User: How can a small protein grip a site built largely of β-strands, where backbone groups need hydrogen-bond partners and greasy side chains need cover from water? The target is a Streptococcus ABC transporter ATP-binding protein.

Target: MVVLGGQDLIGRSYISLSQGEKQLLLIARSLMEKPELLILDEATSGLDLFARERLLDQIGKITQMNQAPTILYVTHHVEEITAAMDHVLLLKEGQIIAQGPKKEIFQKEVMDRFYPQPVELIELGEDRYFIKVEVRSS

Starting minibinder: MTDETLRRIFPHLSPEAIRELAEFIEREMEERRRDRRPRRGRILAILVADGRFRPPAARPPGVEVVRAQ

Modelled complex:
């Protein structure tokens, strides 16, 4: 039985935490500093579906805290942009392609300029989106 | 020094894009201060295109704290 109290044993317990639990710990520690700006750069990388959704839910709840920070959430995945995220900025080839309210950004004409080929933009309810590549050889 | 932080996180953004992003972030933060007691924080989503302009692998994904003073 591993005894909690040794430095190696505590380190092994931390290592056994899921990636999602480790990310939550990092975010919680960062919040203790009471930042004005918190940047989450691909924070769900490596998480399975359920862990990703739990983390996104927790991130959304940060906005409800007293003295909540402004959060900059950086991702490559449209499906990670939740209802809690109401402004979107598109970065492509070192340039800002568009920015504004999510509903103005998530339109086919804008997404077609953002992606290398035409896409189908699918709304999944709860203000969530999915991108499907249109079947057309370029 | 928001510009310096943004350049570190987004090393492949043009200087003009960095300035535009920094001004957007500063404006959002100023609006929040002027509002005195906003009921909800704000999440600004940045959607990045494919990996041709990704940062080098030496900059792993993570959590960054700015203006924690």
């Amino acid at each position: 039985m591993v005894v909690l109290g040794g430095q190696d044993l505590i380190g092994r317990s931390y290592i056994s935490l899921s990636q999602g639990e480790k990310q939550l710990l990092l975010i919680a520690r960062s919040l203790m500093e009471k930042p004005e700006l918190l940047i989450l750069d691909e924070a769900t990388s490596g998480l399975d579906l359920f862990a990703r959704e739990r983390l996104l839910d927790q991130i959304g709840k940060i906005t409800q805290m007293n003295q909540a920070p402004t959060i900059l959430y950086v991702t490559h995945h449209v499906e990670e942009i939740t209802a809690a995220m109401d402004h979107v900025l598109l970065l492509k080839e070192g340039q800002i392609i568009a920015q504004g309210p999510k509903k103005e950004i998530f339109q086919k004409e804008v997404m077609d300029r953002f992606y290398p080929q035409p896409v189908e933009l699918i709304e999944l309810g709860e203000d969530r989106y999915f991108i499907k590549v249109e079947v057309r050889s370029s | 020094m928001t510009d310096e932080t943004l350049r570190r996180i987004f090393p492949h953004l043009s200087p003009e894009a960095i300035r535009e992003l920094a001004e957007f972030i500063e404006r959002e933060m100023e609006e929040r201060r002027r509002d005195r007691r906003p009921r909800r924080g704000r999440i600004l989503a940045i959607l990045v295109a494919d990996g041709r302009f990704r940062p080098p692998a030496a900059r792993p994904p993570g959590v960054e704290v700015v203006r924690a003073q």

Model: The minibinder pairs two strands with the target's and lays two helices alongside. All structures and outcomes here are predictions, with no measurements behind them. Each mutant carries substitutions in the binder and is compared with the parent, the best design so far.

User: Val48, in the first strand, touches target Leu91 and hydrogen-bonds to Thr75's backbone. Is Val48→Ala predicted to strengthen or weaken binding?

Model: Neither; predicted binding stays about the same, so the parent stays. Alanine keeps the backbone bond and loses Leu91, suggesting that this side-chain contact contributes little.

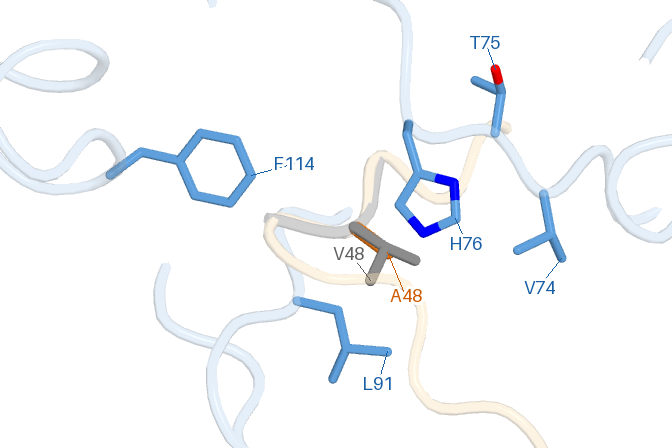
Val48→Ala near target Thr75 and Leu91, with the old side chain gray, the new one orange and target residues blue. Each close-up shows one of several predicted models, with close polar atoms joined by dashes; a bond that most other predictions lack is treated as absent in the text.

User: Helical Ile9 rests on target Ile39, while binder Leu21 grazes target Leu89 and Ile96. Does Ile9→Leu with Leu21→Arg favour or disfavour binding?

Model: The pair is predicted to disfavour it. Leu9 only brushes target Ile39, and Arg21 only target Leu89. Looser packing or a charge in greasy surroundings could be responsible.

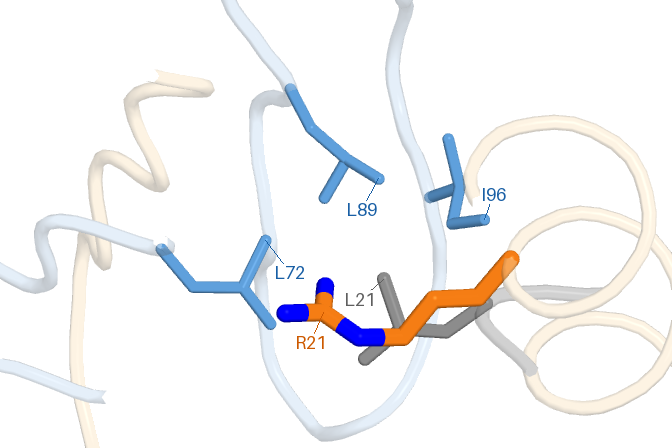
Leu21→Arg beside target Leu72, Leu89 and Ile96.

User: First-strand Ile46 sits against target Leu72, Val74 and Leu91. What does Ile46→Val do to affinity?

Model: Nothing meaningful; computed affinity holds steady. Valine keeps those contacts and the backbone bonds, so a smaller branched hydrophobe apparently suffices.

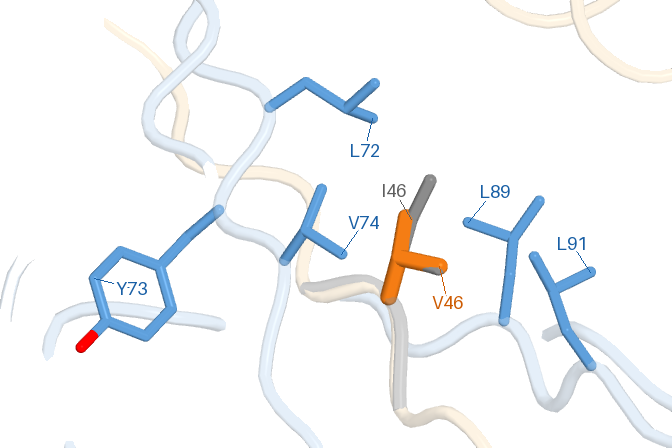
Ile46→Val among target Leu72, Val74 and Leu91.

User: Loop residue Phe10 covers target Val74 and Leu91, and binder Val48 bonds to target Thr75. Should Phe10→Leu with Val48→Pro strengthen or weaken binding?

Model: Neither; modelled binding is similar. Leu10 has no stable contact. Pro48, lacking an amide hydrogen, loses the backbone bond but meets target Val74 and His76, perhaps compensating.

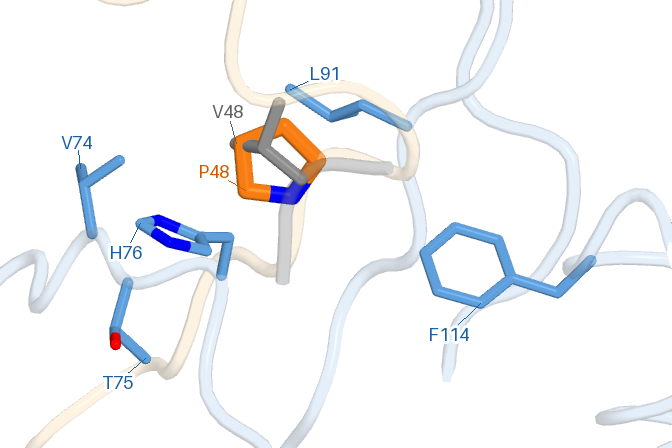
Val48→Pro beside target Val74, Thr75 and His76.

User: In the second helix, Phe24 touches target His87 and Gln99, and Arg32 bonds to target Ala68's backbone. Comment on Phe24→Met with Arg32→Glu.

Model: Together they neither favour nor disfavour predicted binding. Met24 keeps both partners and adds target Leu89, while Glu32 loses the hydrogen bond. A gain and a loss may cancel.

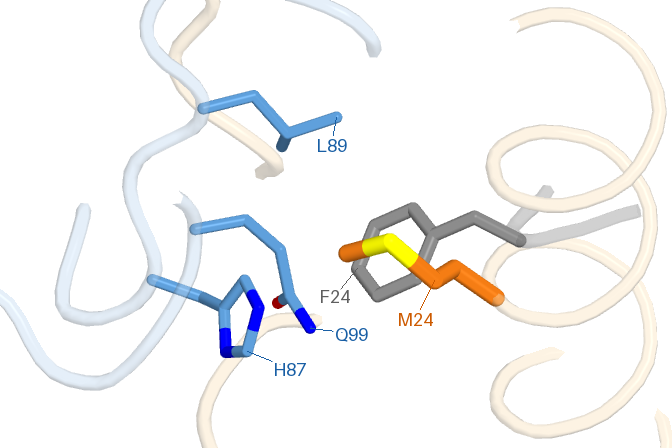
Phe24→Met near target His87, Leu89 and Gln99.

User: Helical Met29 contacts target Glu36 and Leu37; second-strand Glu64 pairs with target Ile39. What do Met29→Ile and Glu64→Gln do to affinity?

Model: Predicted affinity holds steady. Ile29 retains only target Glu36, and Gln64 preserves the backbone pairing, which may be what matters in this parent.

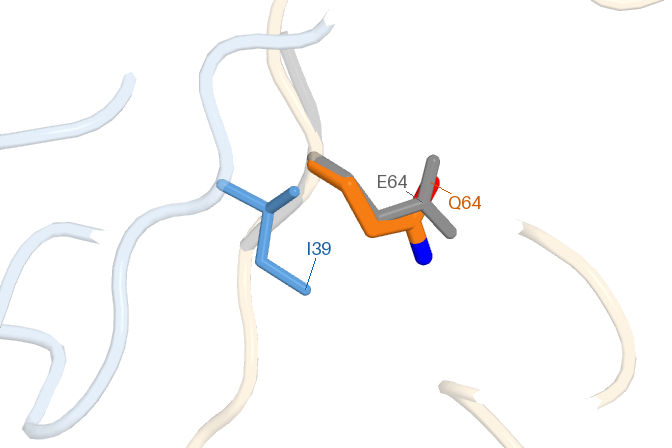
Glu64→Gln beside target Ile39.

User: In a binder loop, Arg40 grazes target Thr63, and Arg42 forms a salt bridge with target Asp86. Would Arg40→Leu with Arg42→Leu strengthen or weaken binding?

Model: They are predicted to weaken it. Leu40 remains peripheral, while Leu42 meets target Thr70 and keeps its backbone bond to Ile71. The lost salt bridge is a plausible cause, though neither substitution is isolated.

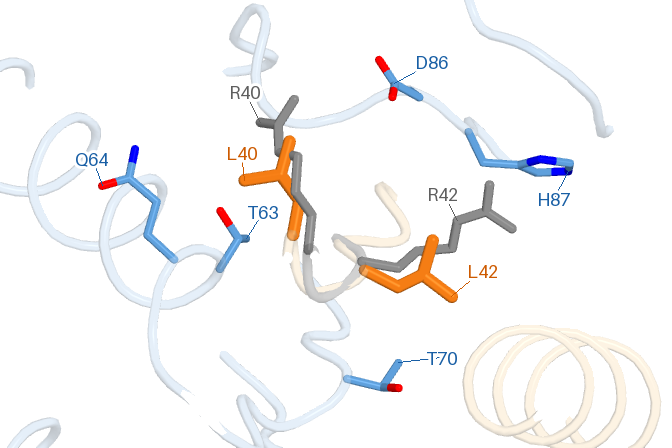
Arg40→Leu and Arg42→Leu near target Thr63, Thr70 and Asp86.

User: Met29 lies against target Glu36 and Leu37, whereas loop residue Pro55 has no consistent partner. Does Met29→Ile with Pro55→Val favour or disfavour binding?

Model: It favours predicted binding, and this mutant becomes the parent. Ile29 makes no lasting contact, but Val55 touches target Asp41 and bonds to it through its own backbone. The second strand also gains contacts with target Gln23, Leu26 and Ser30. Replacing proline frees an amide hydrogen and may let the loop settle, although the credit belongs to the pair.

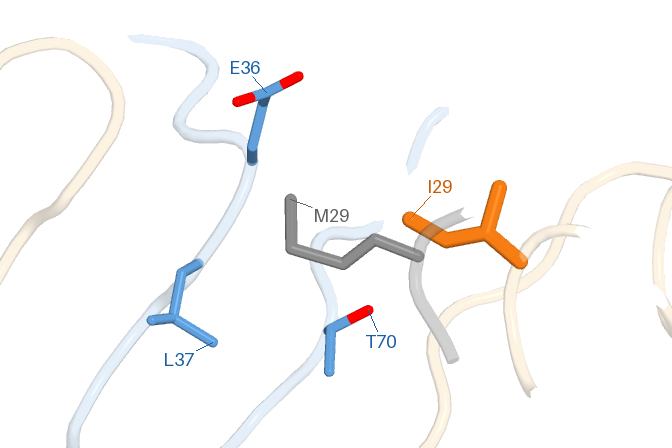
Met29→Ile near target Glu36, Leu37 and Thr70.

User: Ile46 now nestles among target Leu72, Val74, Leu89 and Leu91. What does Ile46→Glu do to affinity?

Model: It lowers predicted affinity sharply. Glutamate keeps the backbone bonds but loses target Leu72 and Leu89. Since valine is tolerated, the likely cost is burying a charge in a hydrophobic patch.

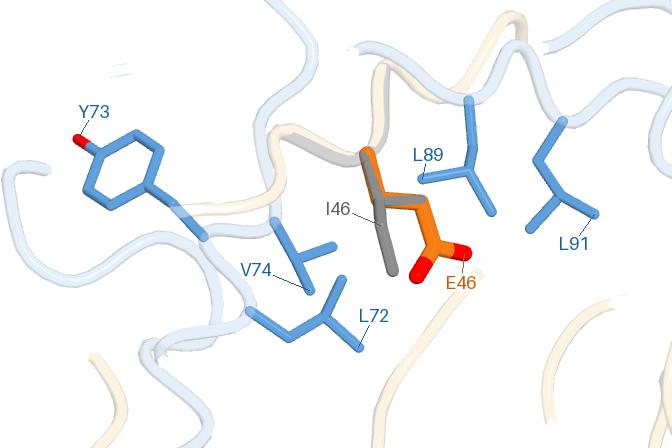
Ile46→Glu among target Leu72, Val74, Leu89 and Leu91.

User: Terminal Met1 touches target Leu37, and binder Arg40 skims target Thr63 and Ala68. Should Met1→Trp with Arg40→Lys strengthen or weaken binding?

Model: Neither; expected binding barely moves. Trp1 keeps the same partner and Lys40 has no regular one, suggesting that both positions are permissive edges.

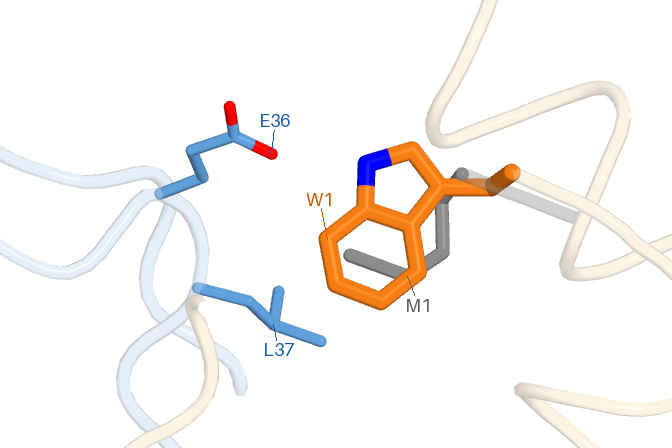
Met1→Trp beside target Glu36 and Leu37.

User: Val48 bonds to target Thr75 and touches His76 and Leu91; second-strand Arg67 contacts target Gln23 and Asp41. Comment on Val48→Pro with Arg67→Ser.

Model: The pair favours computed binding and is carried into the new parent. Pro48 gives up its backbone bond and sits against target Val74 and His76. Ser67 leaves target Asp41 but keeps its backbone bond to target Gln23, which binder Gln69 now also engages. The tail may fit better, but proline's earlier neutral result involves another companion and parent, so the contributions remain unresolved.

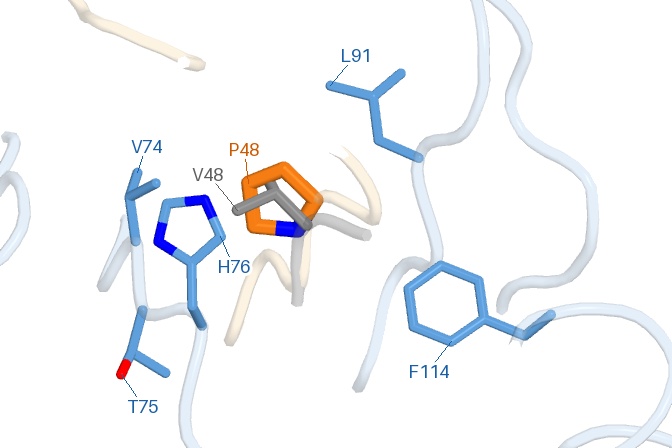
Val48→Pro near target Val74, His76 and Leu91.

User: In the first helix, Leu6 lacks a steady partner and Ile9 contacts target Ile39. What do Leu6→Phe and Ile9→Leu do to affinity?

Model: They lower modelled affinity. Phe6 reaches target Leu72 and Leu9 retains target Ile39, but binder Val55 loses that same isoleucine as the loop contacts shift. Both mutants containing Ile9→Leu fare worse, which casts suspicion on it without isolating it.

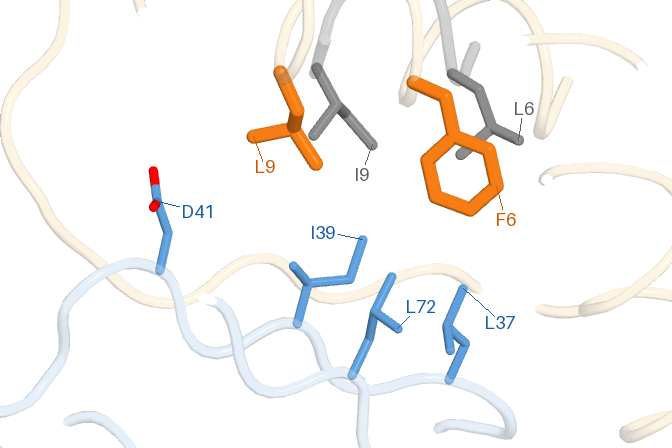
Leu6→Phe and Ile9→Leu near target Ile39 and Leu72, with the old binder laid onto the new pose.

User: Helical Glu20 leans on target Ile96 and hydrogen-bonds to Gln99. Is Glu20→Asp expected to strengthen or weaken binding?

Model: Neither; predicted binding is much the same. The shorter aspartate loses the bond and scarcely reaches target Ile96, so these contacts seem dispensable.

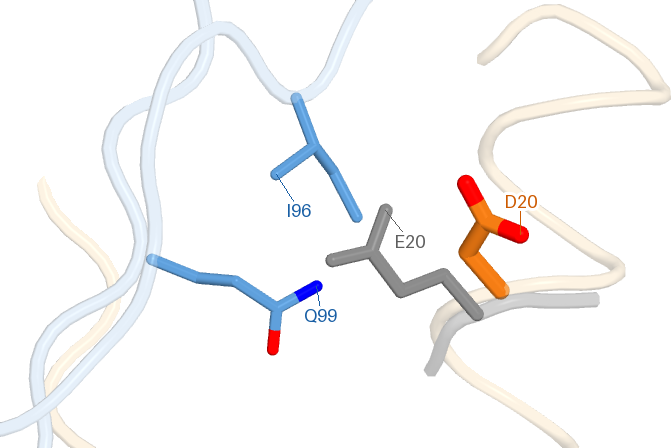
Glu20→Asp beside target Ile96 and Gln99.

User: Second-strand Val63 rests on target Leu37. Does Val63→Tyr favour or disfavour binding?

Model: It disfavours predicted binding. Tyrosine still touches target Leu37, but binder Met1 loses its contact there and binder Gly62 its backbone bond. The ring probably crowds its neighbours.

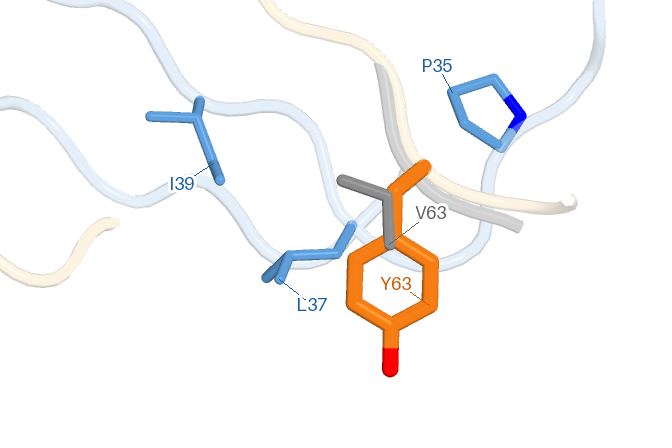
Val63→Tyr near target Pro35, Leu37 and Ile39.

User: Just past the first strand, Ala49 touches target Lys92 and Phe114, and Asp50's backbone bonds to target His76. What do Ala49→Leu and Asp50→Gln do to affinity?

Model: They lower computed affinity greatly. Leu49 adds target Tyr115 and Pro116, but Gln50 loses the bond, and binder Phe53 leaves target Val74. Extra bulk or the loss of aspartate may distort this loop.

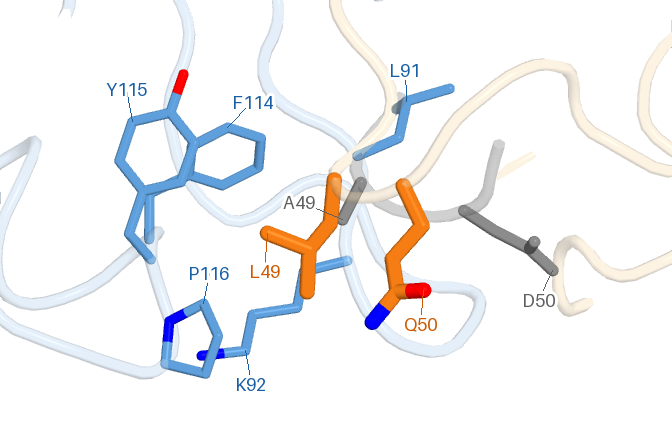
Ala49→Leu and Asp50→Gln near target Lys92, Phe114, Tyr115 and Pro116.

User: Asp50 has that bond to target His76, while binder Glu64 contacts target Ser30, Glu33 and Pro35 and pairs with Leu37 and Ile39. Would Asp50→Glu with Glu64→Leu strengthen or weaken binding?

Model: They are predicted to weaken it severely. Glu50 keeps its bond, but Leu64 retains only the pairing with target Ile39, losing even the hydrogen bond to Ser30. That could explain the drop, yet both mutants replacing Asp50 fare badly and pull binder Phe53 off target Val74, so aspartate may help shape the loop.

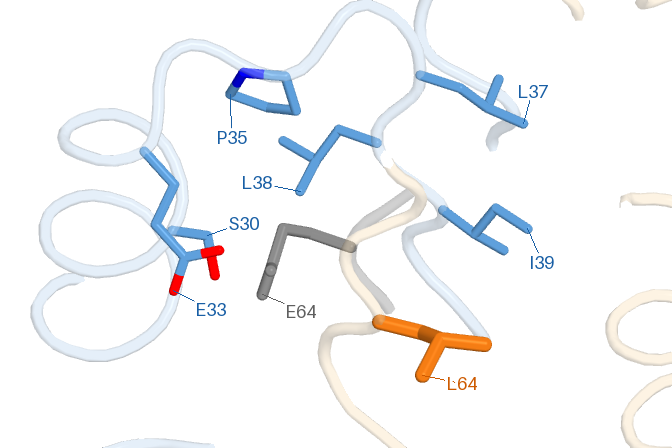
Glu64→Leu near target Ser30, Glu33, Pro35 and Ile39.

User: Returning to Val63, against target Leu37, what does Val63→Leu do to affinity?

Model: It lowers expected affinity. Leucine touches target Leu37 and Ile39, while binder Val55 loses its hold on target Ile39 and Asp41. As with tyrosine, a larger side chain seems to displace neighbours.

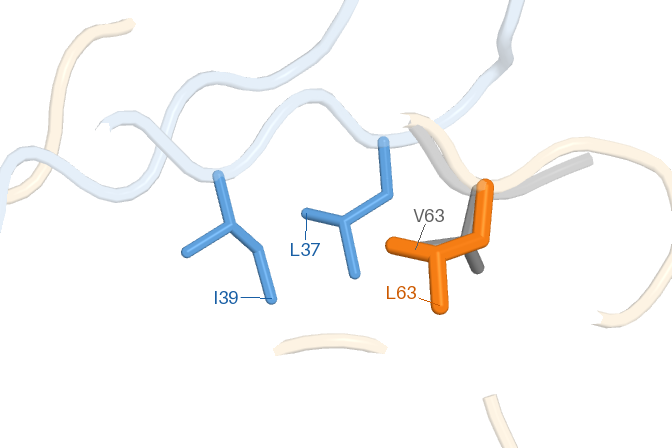
Val63→Leu beside target Leu37 and Ile39.

User: First-strand Ala45 faces target Ile81, Met85 and Val88. Should Ala45→Ile strengthen or weaken binding?

Model: It is predicted to weaken it. Isoleucine keeps the same partners and backbone bonds, so the contacts don't explain the result. Space may simply be tight.

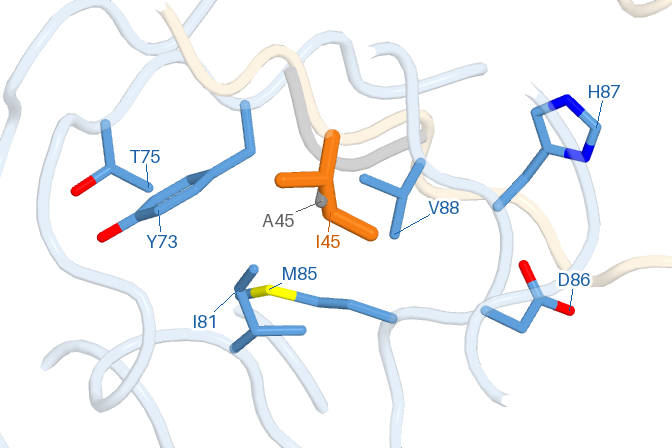
Ala45→Ile among target Ile81, Met85 and Val88.

User: Helical Phe24 now rests on target His87. Does Phe24→Leu favour or disfavour binding?

Model: It favours modelled binding and is carried forward. Leucine contacts target Leu89 and Gln99 instead, and binder Ala17 gains target Gln95. Methionine also reaches Leu89 in the earlier, neutral pair, so leucine's compact shape may matter more than that contact alone.

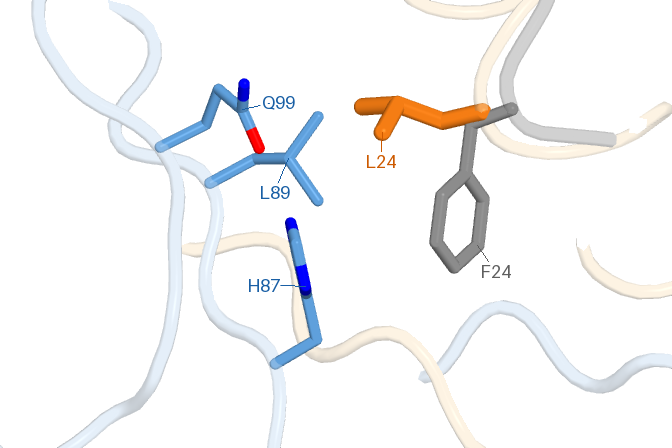
Phe24→Leu near target His87, Leu89 and Gln99.

User: Which design is best overall?

Model: The one combining Phe24→Leu, Met29→Ile, Val48→Pro, Pro55→Val and Arg67→Ser. Its predicted binding is far better than the starting design's, and its interface is modelled with confidence.

Final sequence: MTDETLRRIFPHLSPEAIRELAELIEREIEERRRDRRPRRGRILAILPADGRFRVPAARPPGVEVVSAQ

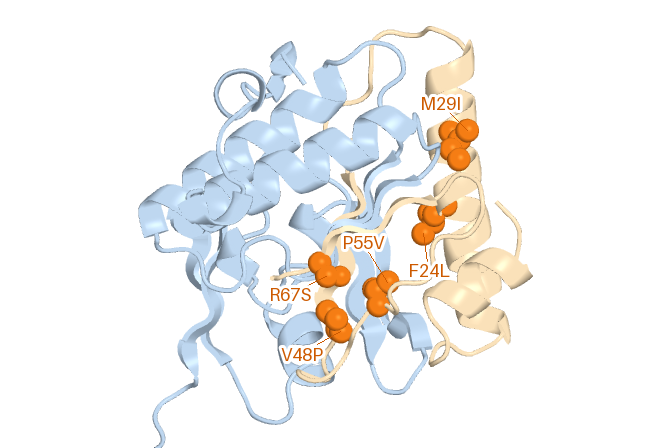
The final complex, with the target pale blue, the binder pale orange and side chains that differ from the start as orange spheres.

User: What does this target want from a binder?

Model: The predictions favour two paired strands with closely fitted hydrophobic side chains. Binder residues 42 to 49 form backbone bonds with target Ile71 to Thr75 on one side and His87 to Leu91 on the other. Here the binder does best with small alanine at 45 and isoleucine or valine at 46, while its Ile43 and Leu47 supply further packing. Binder residues 62 to 68 follow target Glu36 to Asp41, with compact valine preferred at 63 and probably a polar side chain at 64.

Around these strands, the predictions favour leucine at binder position 24, Val55 together with Ile29, and Pro48 together with Ser67. They argue against a negative charge at 46 and extra bulk at 45 or 63. Less certainly, because the evidence comes from paired substitutions, they favour keeping binder Ile9, Leu21, Arg42, Ala49 and Asp50, and avoiding new contacts that come at a neighbour's expense.